# Reading a Nanobody Interface, One Mutant at a Time

The target is a deazaflavin-dependent oxidoreductase of the nitroreductase family, from the Terrabacteria group; the sequence shown may be one domain of it. The binder is a nanobody, a single antibody domain that reaches its target mainly through three loops, CDR1, CDR2 and CDR3. Both chains are numbered sequentially from their first residue.

Target sequence: MGQSQRDMRAALQRRSEIEITVKGRNSGRSYSYPVWFVLEGEALYLLPVRGTETGWYKNLRQAPTLQVRAGQQALTANVRLIEDQSRVAAIAERFREKYGASQIQTYYPLINVAVEVPLTGRPG

Starting binder sequence: DVQLVESGGGVVQPGGSLRLSCVASGYGVESLDMGWYRQAPGKEREKVAHIDINLKITYADSAKGRFTISRDESKNTVYLQMNSLRPEDTAAYYCRAERFPSFRDYWGQGTLVTVSS

Predicted starting complex, target first:
Amino acid sequence: MGQSQRDMRAALQRRSEIEITVKGRNSGRSYSYPVWFVLEGEALYLLPVRGTETGWYKNLRQAPTLQVRAGQQALTANVRLIEDQSRVAAIAERFREKYGASQIQTYYPLINVAVEVPLTGRPG
Amino acid sequence: DVQLVESGGGVVQPGGSLRLSCVASGYGVESLDMGWYRQAPGKEREKVAHIDINLKITYADSAKGRFTISRDESKNTVYLQMNSLRPEDTAAYYCRAERFPSFRDYWGQGTLVTVSS
Repeated sequence: MGQSQRDMRAALQRRSEIEITVKGRNSGRSYSYPVWFVLEGEALYLLPVRGTETGWYKNLRQAPTLQVRAGQQALTANVRLIEDQSRVAAIAERFREKYGASQIQTYYPLINVAVEVPLTGRPG
Repeated sequence: DVQLVESGGGVVQPGGSLRLSCVASGYGVESLDMGWYRQAPGKEREKVAHIDINLKITYADSAKGRFTISRDESKNTVYLQMNSLRPEDTAAYYCRAERFPSFRDYWGQGTLVTVSS
């Protein structure tokens, strides 16, 4: 694990929220989205709040690259889209442990996909 | 952070229509609970219409049947279509966004709507 990966991991461990930036599939413009996440192993995991219907998730289906910003740390990564329902359910349980089941029930009406962001992406 | 810029206000006769736009910058609108509020002189600011990040829409009673809120993610914009306007709709109209998560409020500068004969 390189120094930039350790720095990003440390930043993620201190935070409940990060910012992702995703390029729009129609406009080509990039937008940022504050998101919740869980850190597990050498990746962080995201849940799009409307699952596969979420706009930035659809953008990732077309181009699976995003930037993560956590404080002063940033990385750009190629992401993996997780559609295996047993893996999605396990990730959702980690979200419930971190943020509380009530909060997840309130804000995530559809949990049918997750996004894996490897920490081995390029710094910046 | 989010900046909100409203447009589309103006002077219109009773029974007329206006379409207000609120363009968001910085964050994508799908991470924003967004709504339209209005404030007439001497009155408290009141909610007119709201669309949350899950596309759930609510209207104030005074707006139901006449106003329609909508979201266009490709233009990062929320609209308020106002039909059958009445003099009592005269107000400054403000776009408000509340981001998810960590719920910070953002307000636009407002756009004036005057309904007069």

Every structure here is a computed model, and every statement about binding is read from such models; nothing was tested in the laboratory.

The modeled site combines a strand running through the target's Y31, S32, Y33, P34 and V35 with nearby loops that supply E17, W36, V49, R50, Y108 and P109. E19 lies on another strand, while G55, W56, T106 and Y107 come from helices. The surface is therefore mixed: aromatic rings, a proline, two acids and an arginine.

In the starting model, the binder's CDR1 ran along the strand. G26 and G28 made backbone-to-backbone hydrogen bonds with the target's S32, Y27 packed on S32 and P34 and hydrogen-bonded to E19, and E30 reached the backbone of G55 and W56. CDR2 placed N54 and L55 near R50. In CDR3, R99 formed a salt bridge with E17, F100 packed on W36, V49 and Y107, P101 packed on E17, P34, V35 and W36, S102 hydrogen-bonded to E17, and F103 packed on Y107.

Each mutant below was built on the running best, which at first was this starting design.

## 1. F103->L

When F103->L was modeled, the complex with the target was predicted to be destabilized, so the running best was unchanged. F103 sits in CDR3, where its ring had packed on the target's Y107. The leucine model gave no reliable placement to compare. Leucine is greasy but not aromatic, so a likely reason is the loss of ring-to-ring packing against Y107.

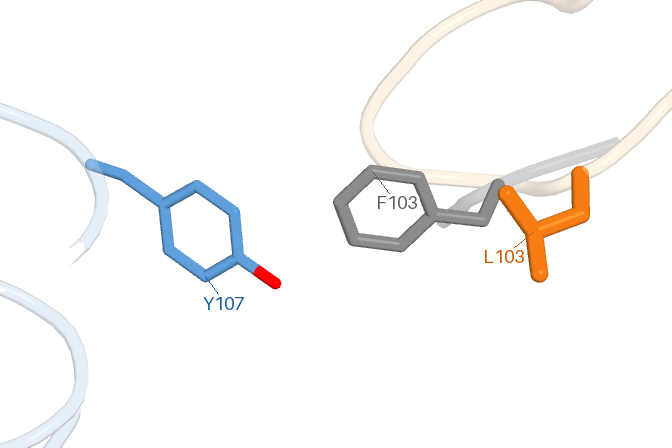
F103->L in close-up, with the old side chain gray, the new one orange and the target's Y107 blue. Only one of the repeated predictions is pictured each time, with dashes for its possible hydrogen bonds; only those that persist from model to model count as bonds in the text.

## 2. S31->R + N54->G

Variant S31->R + N54->G on the binder: predicted affinity decreased greatly relative to the running best, which stayed in place. S31, in CDR1, had only brushed the target's Y33 and P34. N54, in CDR2, had packed on R50 and P109. The mutant did not settle into a dependable pose, so its new contacts cannot be read. Glycine has no side chain with which to replace N54's packing, which may have contributed, but the two mutations were not separated.

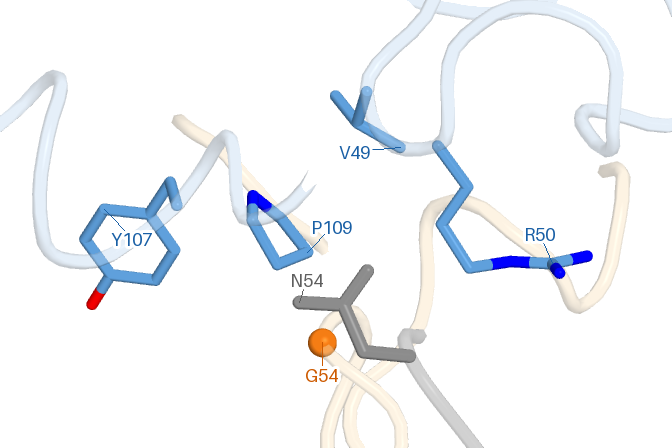
N54->G in close-up, with the target's V49, R50, Y107 and P109.

## 3. G26->D

Here's the takeaway for G26->D: predicted binding held about steady, and the mutation was not carried forward. G26 is a CDR1 residue whose backbone hydrogen-bonded with the backbone of the target's S32, and D26 kept that bond. The one recorded loss was elsewhere, where P101 no longer packed on V35. Because the bond at position 26 belongs to the backbone, a new side chain there probably mattered little.

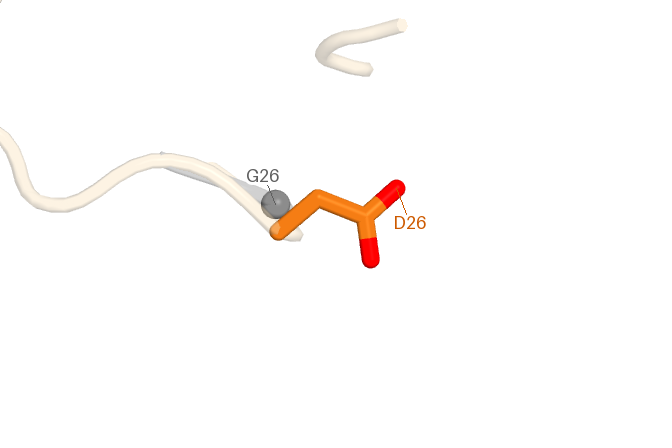
G26->D in close-up, with no target residue near enough to be drawn.

## 4. S31->I

A change was made to the binder: S31->I. The predicted outcome for binding was a decline, and the running best stayed as it was. S31 had lightly touched the target's Y33 and P34 from CDR1; I31 made no lasting contact. Around it, G26 and G28 lost their backbone bonds with S32, and E30 lost its hydrogen bond to the backbone of W56. Isoleucine is bulkier than serine and cannot hydrogen-bond through its side chain, so it probably suited this stretch of CDR1 less well.

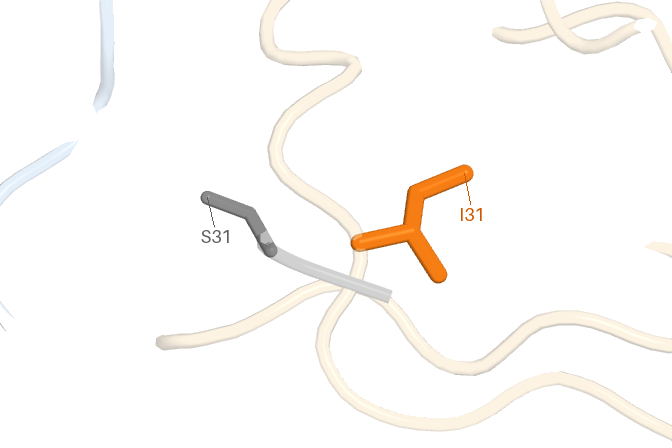
S31->I in close-up, with the old binder laid onto the new pose and no target residue near enough to be drawn.

## 5. L55->E + P101->R

For L55->E + P101->R, predicted binding to the target was about steady, so neither mutation was kept. In CDR2, L55 had packed on the target's R50, while E55 only grazed it. In CDR3, P101 had packed on E17, P34, V35 and W36; R101 instead formed a salt bridge with E17. Meanwhile R99 lost its own salt bridge with E17, Y27 lost its hydrogen bond to E19, and N54 lost its packing on P109. The binder's E73, in the framework, gained salt bridges with the target's R25 and K58 and packed on G55. Gains and losses may simply have offset each other: one arginine took over the acid that another had held.

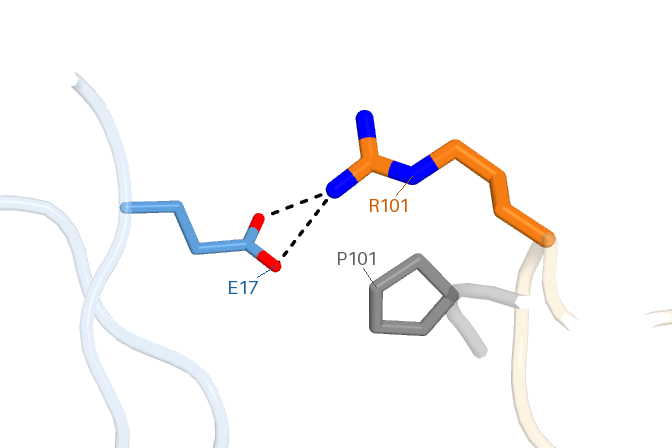
P101->R in close-up, with the old binder laid onto the new pose and the target's E17.

## 6. Y27->G + S31->A

Bearing the Y27->G + S31->A substitutions, the binder was predicted to bind the target far less strongly, and the running best was retained. Both residues are in CDR1. Y27 had hydrogen-bonded to the target's E19 and packed on S32 and P34; S31 had made slight contact with Y33 and P34. No trustworthy arrangement emerged for the mutant. Glycine offers neither a ring nor a hydroxyl, so losing Y27's contacts is a plausible cause, though alanine's share is unknown.

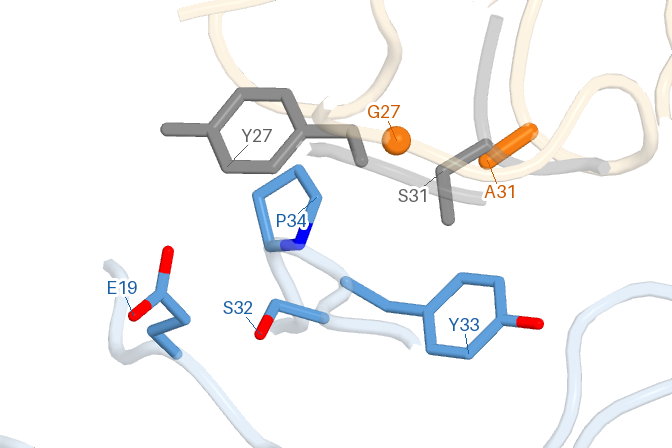
Y27->G and S31->A in close-up, with the target's E19, S32, Y33 and P34.

## 7. G28->Y + P101->D

When G28->Y + P101->D was modeled, the complex with the target was predicted to be strongly destabilized, and the mutant was set aside. G28, in CDR1, had made a backbone-to-backbone hydrogen bond with the target's S32. P101, in CDR3, had packed on E17, P34, V35 and W36. The model left the new contacts unresolved. Aspartate beside E17 would bring two negative charges together, which may be part of the explanation, but the tyrosine was never tried without it.

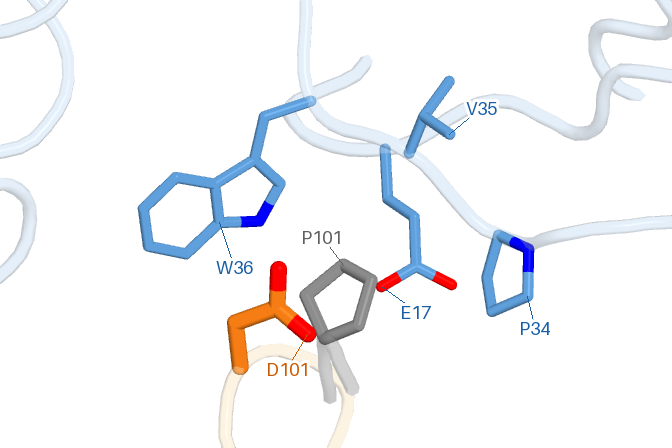
P101->D in close-up, with the target's E17, P34, V35 and W36.

## 8. P101->T + D105->S

Variant P101->T + D105->S on the binder: predicted affinity increased greatly relative to the running best, and this mutant replaced it. T101 still packed on the target's E17, V35 and W36, and added a hydrogen bond to E17 and another from its own backbone to W36. Position 105, at the end of CDR3, had no lasting target contact before or after. Elsewhere S31 came to pack on Y33, and I53 in CDR2 on V49. Threonine is small, with both a methyl and a hydroxyl, which plausibly suits a spot where an acid lies beside an aromatic ring. The contacts point toward position 101, but D105->S was not tested alone.

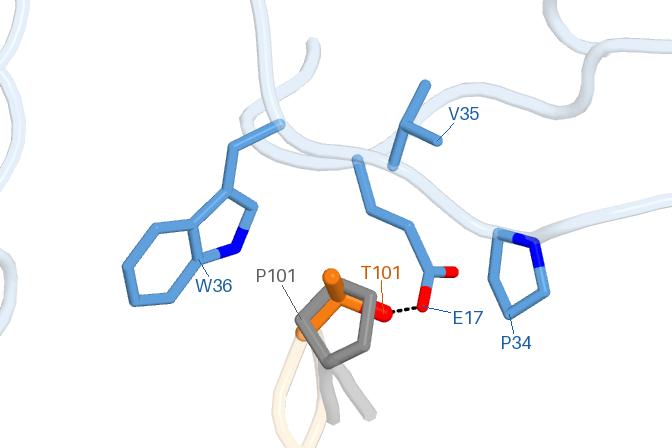
P101->T in close-up, with the target's E17, P34, V35 and W36.

## 9. G26->E + Y27->D

Here's the takeaway for G26->E + Y27->D: predicted binding deteriorated badly, and the running best, now carrying T101 and S105, was kept. In CDR1, E26 lost the backbone bond with the target's S32. Y27 had hydrogen-bonded to E19 and packed on E19, S32 and P34, whereas D27 scarcely met P34. R99 and S102 also lost their bonds to E17, and S31 its packing on Y33. F103 gained packing on W36 and Q103, evidently not enough to compensate. An aspartate facing E19 sets like charges against each other, a likely contributor.

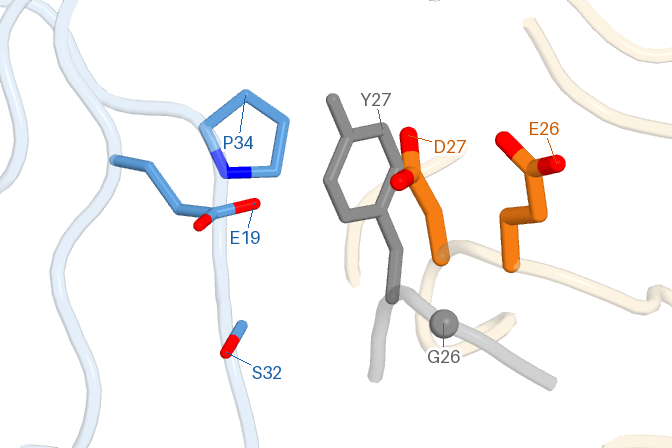
Y27->D and G26->E in close-up, with the target's E19, S32 and P34.

## 10. F100->Y

A change was made to the binder: F100->Y. The predicted outcome for binding was an improvement, and Y100 joined the running best. In CDR3, F100 had packed on the target's W36, V49, Y107 and Y108; Y100 was modeled on V49 and Y107. In CDR1, E30 gained packing on T54, and S31 gained packing on P34 and a hydrogen bond to its backbone. Tyrosine keeps the ring and adds a hydroxyl, which may suit this partly polar surface. No hydrogen bond from Y100 was recorded, however, so the contacts only partly explain the gain.

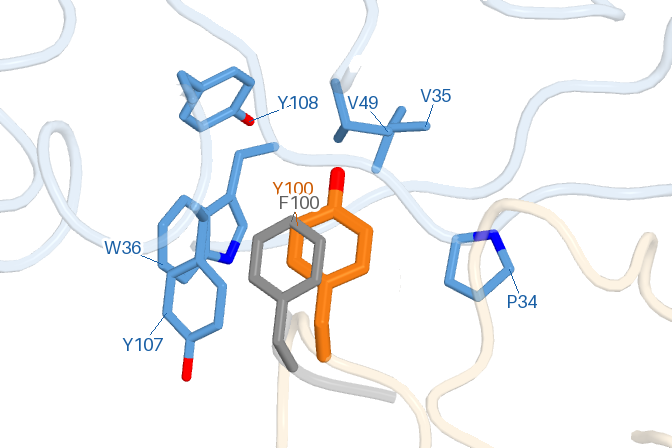
F100->Y in close-up, with the target's P34, V35, W36, V49, Y107 and Y108.

## 11. N54->H

For N54->H, predicted binding to the target was about steady, and the running best kept its asparagine. In CDR2, N54 had hydrogen-bonded to the backbone of the target's Y107 and packed on P109. H54 preserved both contacts and added packing on Y107, while S31 lost its hydrogen bond to the backbone of P34. Histidine is polar, like asparagine, which probably let it fill the same role.

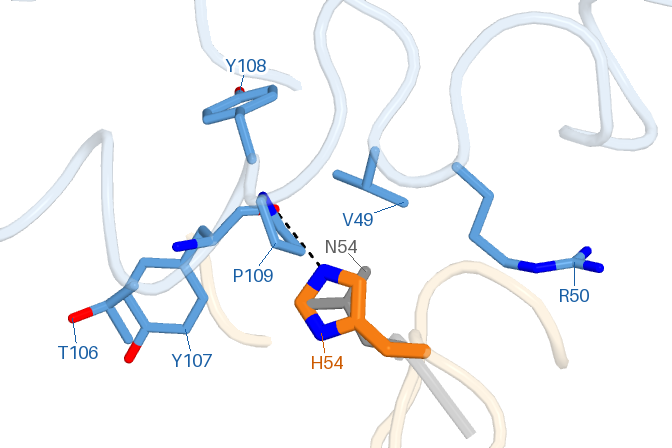
N54->H in close-up, with the target's V49, R50, T106, Y107, Y108 and P109.

## 12. G26->S + S102->T

Bearing the G26->S + S102->T substitutions, the binder was predicted to bind the target with about the same strength, so the running best did not change. S26 in CDR1 kept the backbone bond with the target's S32. In CDR3, S102 had skimmed E17, and T102 packed on it; F103 also regained packing on Y107. Both replacements are small and polar, so little was probably disturbed, though the extra packing brought no clear predicted benefit.

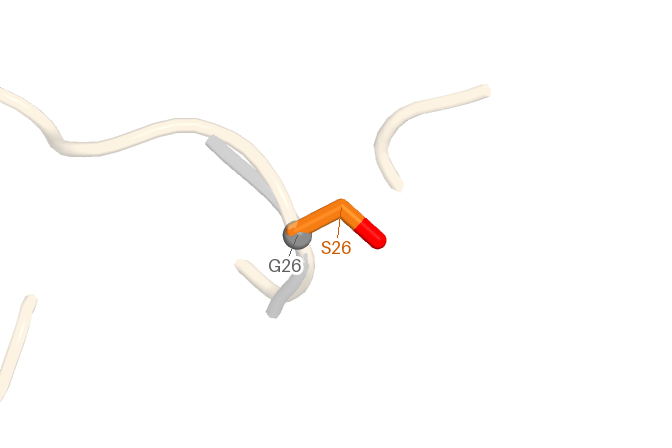
G26->S in close-up, with no target residue near enough to be drawn.

## 13. Y27->K + S102->R

When Y27->K + S102->R was modeled, the complex with the target was predicted to be strongly destabilized, and neither mutation was adopted. Y27 had hydrogen-bonded to the target's E19 and packed on E19, S32 and P34; S102 had made marginal contact with E17. The modeled pose was too uncertain to show what replaced them. Both new residues are positive and near acids, so charge alone evidently did not rescue the mutant. Lysine's lack of an aromatic ring may matter more.

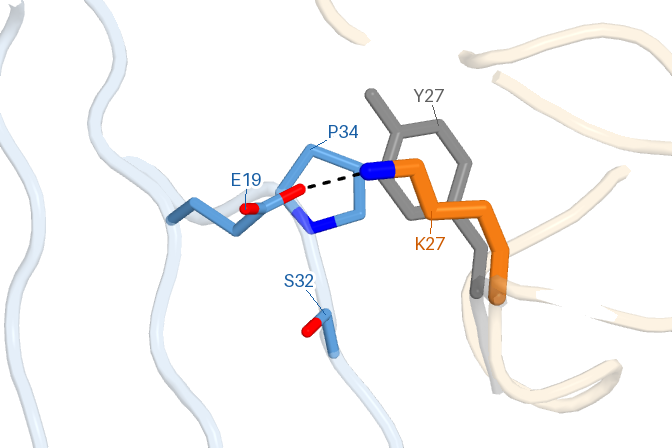
Y27->K in close-up, with the target's E19, S32 and P34.

## 14. N54->Y + Y100->Q

Variant N54->Y + Y100->Q on the binder: predicted affinity decreased greatly relative to the running best, which was left intact. N54 had hydrogen-bonded to the backbone of the target's Y107 and packed on P109, and Y100 had packed on V49 and Y107. Nothing firm could be read from the mutant's pose. Glutamine has no ring to lay against Y107, a reasonable suspect, but the bulkier residue at 54 may also have hurt.

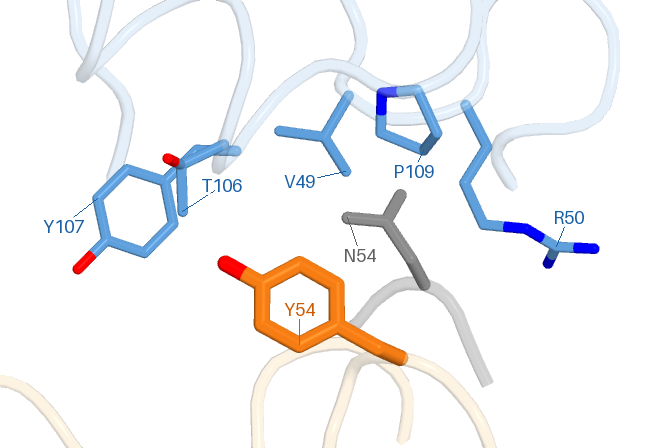
N54->Y in close-up, with the target's V49, R50, T106, Y107 and P109.

## 15. T101->I + F103->L

Here's the takeaway for T101->I + F103->L: predicted binding deteriorated badly, and T101 and F103 both stayed. T101 had hydrogen-bonded to the target's E17, packed on E17, P34, V35 and W36, and bonded through its backbone to W36. F103 had no lasting contact in this running best. The mutant's placement could not be trusted. Isoleucine resembles threonine in shape but lacks the hydroxyl, so the lost polar contact with E17 is a likely factor.

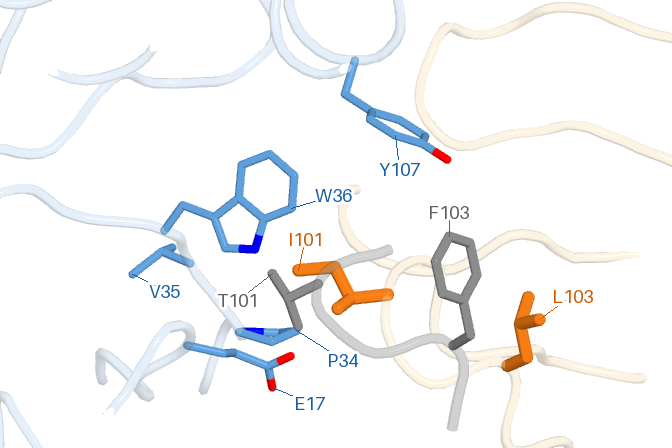
T101->I and F103->L in close-up, with the target's E17, P34, V35, W36 and Y107.

## 16. G28->Q + Y100->R

A change was made to the binder: G28->Q + Y100->R. The predicted outcome for binding was a steep decline, and the running best stood. Q28 kept the backbone bond with the target's S32 and even packed on Y31 and Y33. R100 still packed on Y107 but lost V49. Y27 gained packing on Y33, T101 on Y107, and E30 a hydrogen bond to Y33. Against that, G26 lost its backbone bond with S32, and E30 lost its packing on T54 and its bond to the backbone of G55. Replacing a neutral ring with a charged chain probably suited the V49 and Y107 surface poorly.

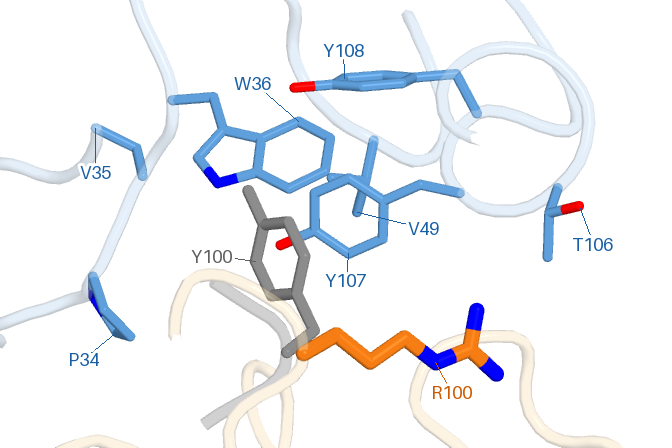
Y100->R in close-up, with the target's P34, V35, W36, V49, T106, Y107 and Y108.

## 17. R99->K + F103->R

For R99->K + F103->R, predicted binding to the target was higher, and both mutations entered the running best. In CDR3, K99 kept the salt bridge with the target's E17 and the packing on P34 that R99 had made. F103 had lacked a lasting contact, and R103 gained a hydrogen bond to Y107. Lysine preserves the positive charge, while arginine brings a long polar chain to a position that was idle. The new bond is the visible difference, but the two mutations were not tried separately.

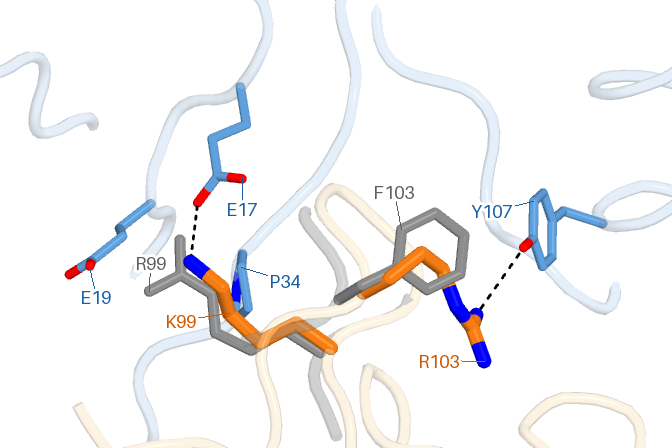
R99->K and F103->R in close-up, with the target's E17, E19, P34 and Y107.

## 18. L55->M + T101->L

Bearing the L55->M + T101->L substitutions, the binder was predicted to bind the target far less strongly, and the running best was not replaced. L55 had packed on the target's R50 from CDR2. T101 had combined its hydrogen bond to E17 and backbone bond to W36 with packing on E17, P34, V35 and W36. The model offered no secure view of the new contacts. Leucine cannot hydrogen-bond through its side chain, so losing the link to E17 is again a plausible cause, with methionine's part unresolved.

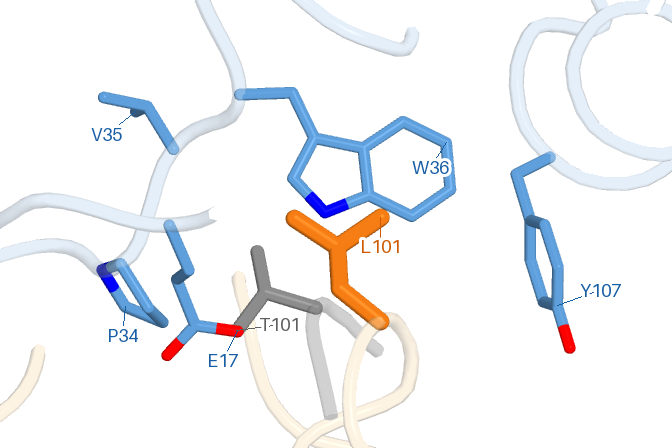
T101->L in close-up, with the target's E17, P34, V35, W36 and Y107.

## The overall best

The best design carried P101->T, D105->S, F100->Y, R99->K and F103->R. Its predicted binding was much stronger than the starting design's.

Final binder sequence: DVQLVESGGGVVQPGGSLRLSCVASGYGVESLDMGWYRQAPGKEREKVAHIDINLKITYADSAKGRFTISRDESKNTVYLQMNSLRPEDTAAYYCRAEKYTSRRSYWGQGTLVTVSS

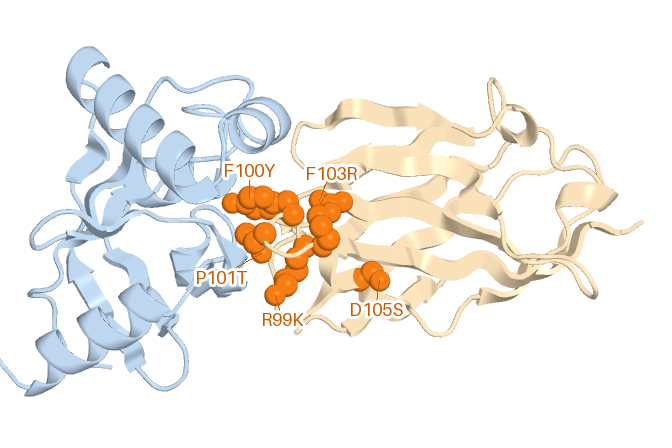
The whole final complex, with the target pale blue, the binder pale orange and the side chains that differ from the start shown as orange spheres.

## What this target wants from a binder

The predictions favor a CDR3 that mixes polar and aromatic groups. At position 101, beside the target's E17 and W36, they favor a small residue with a hydroxyl: threonine came with the largest gain, while aspartate, isoleucine and leucine all appeared in much weaker mutants. Arginine there, paired with L55->E, was roughly neutral. At 100, a tyrosine facing V49 and Y107 is the best-supported choice, since F100->Y was tested alone; glutamine and arginine fared badly, though always with a partner mutation. At 99, a positive charge facing E17 is favored, and lysine served in the best design. At 103, arginine reaching Y107 looks useful, while leucine is better avoided.

In CDR1, the predictions favor keeping Y27 against E19, S32 and P34, since glycine, aspartate and lysine all accompanied large losses. S31 is best left small and polar: isoleucine alone weakened predicted binding. G28 is safest unchanged, though both of its replacements were tested only in pairs. Position 26 is more forgiving, tolerating aspartate alone and serine in a pair, as long as its backbone bond with S32 survives.

In CDR2, a polar residue at 54 that can reach the backbone of Y107 is favored, with asparagine and histidine about equal. Position 55, near R50, remains unclear because it was never changed alone. Above all, the predictions advise against placing negative charge next to E17 or E19, and against giving up the aromatic rings at 27 and 100.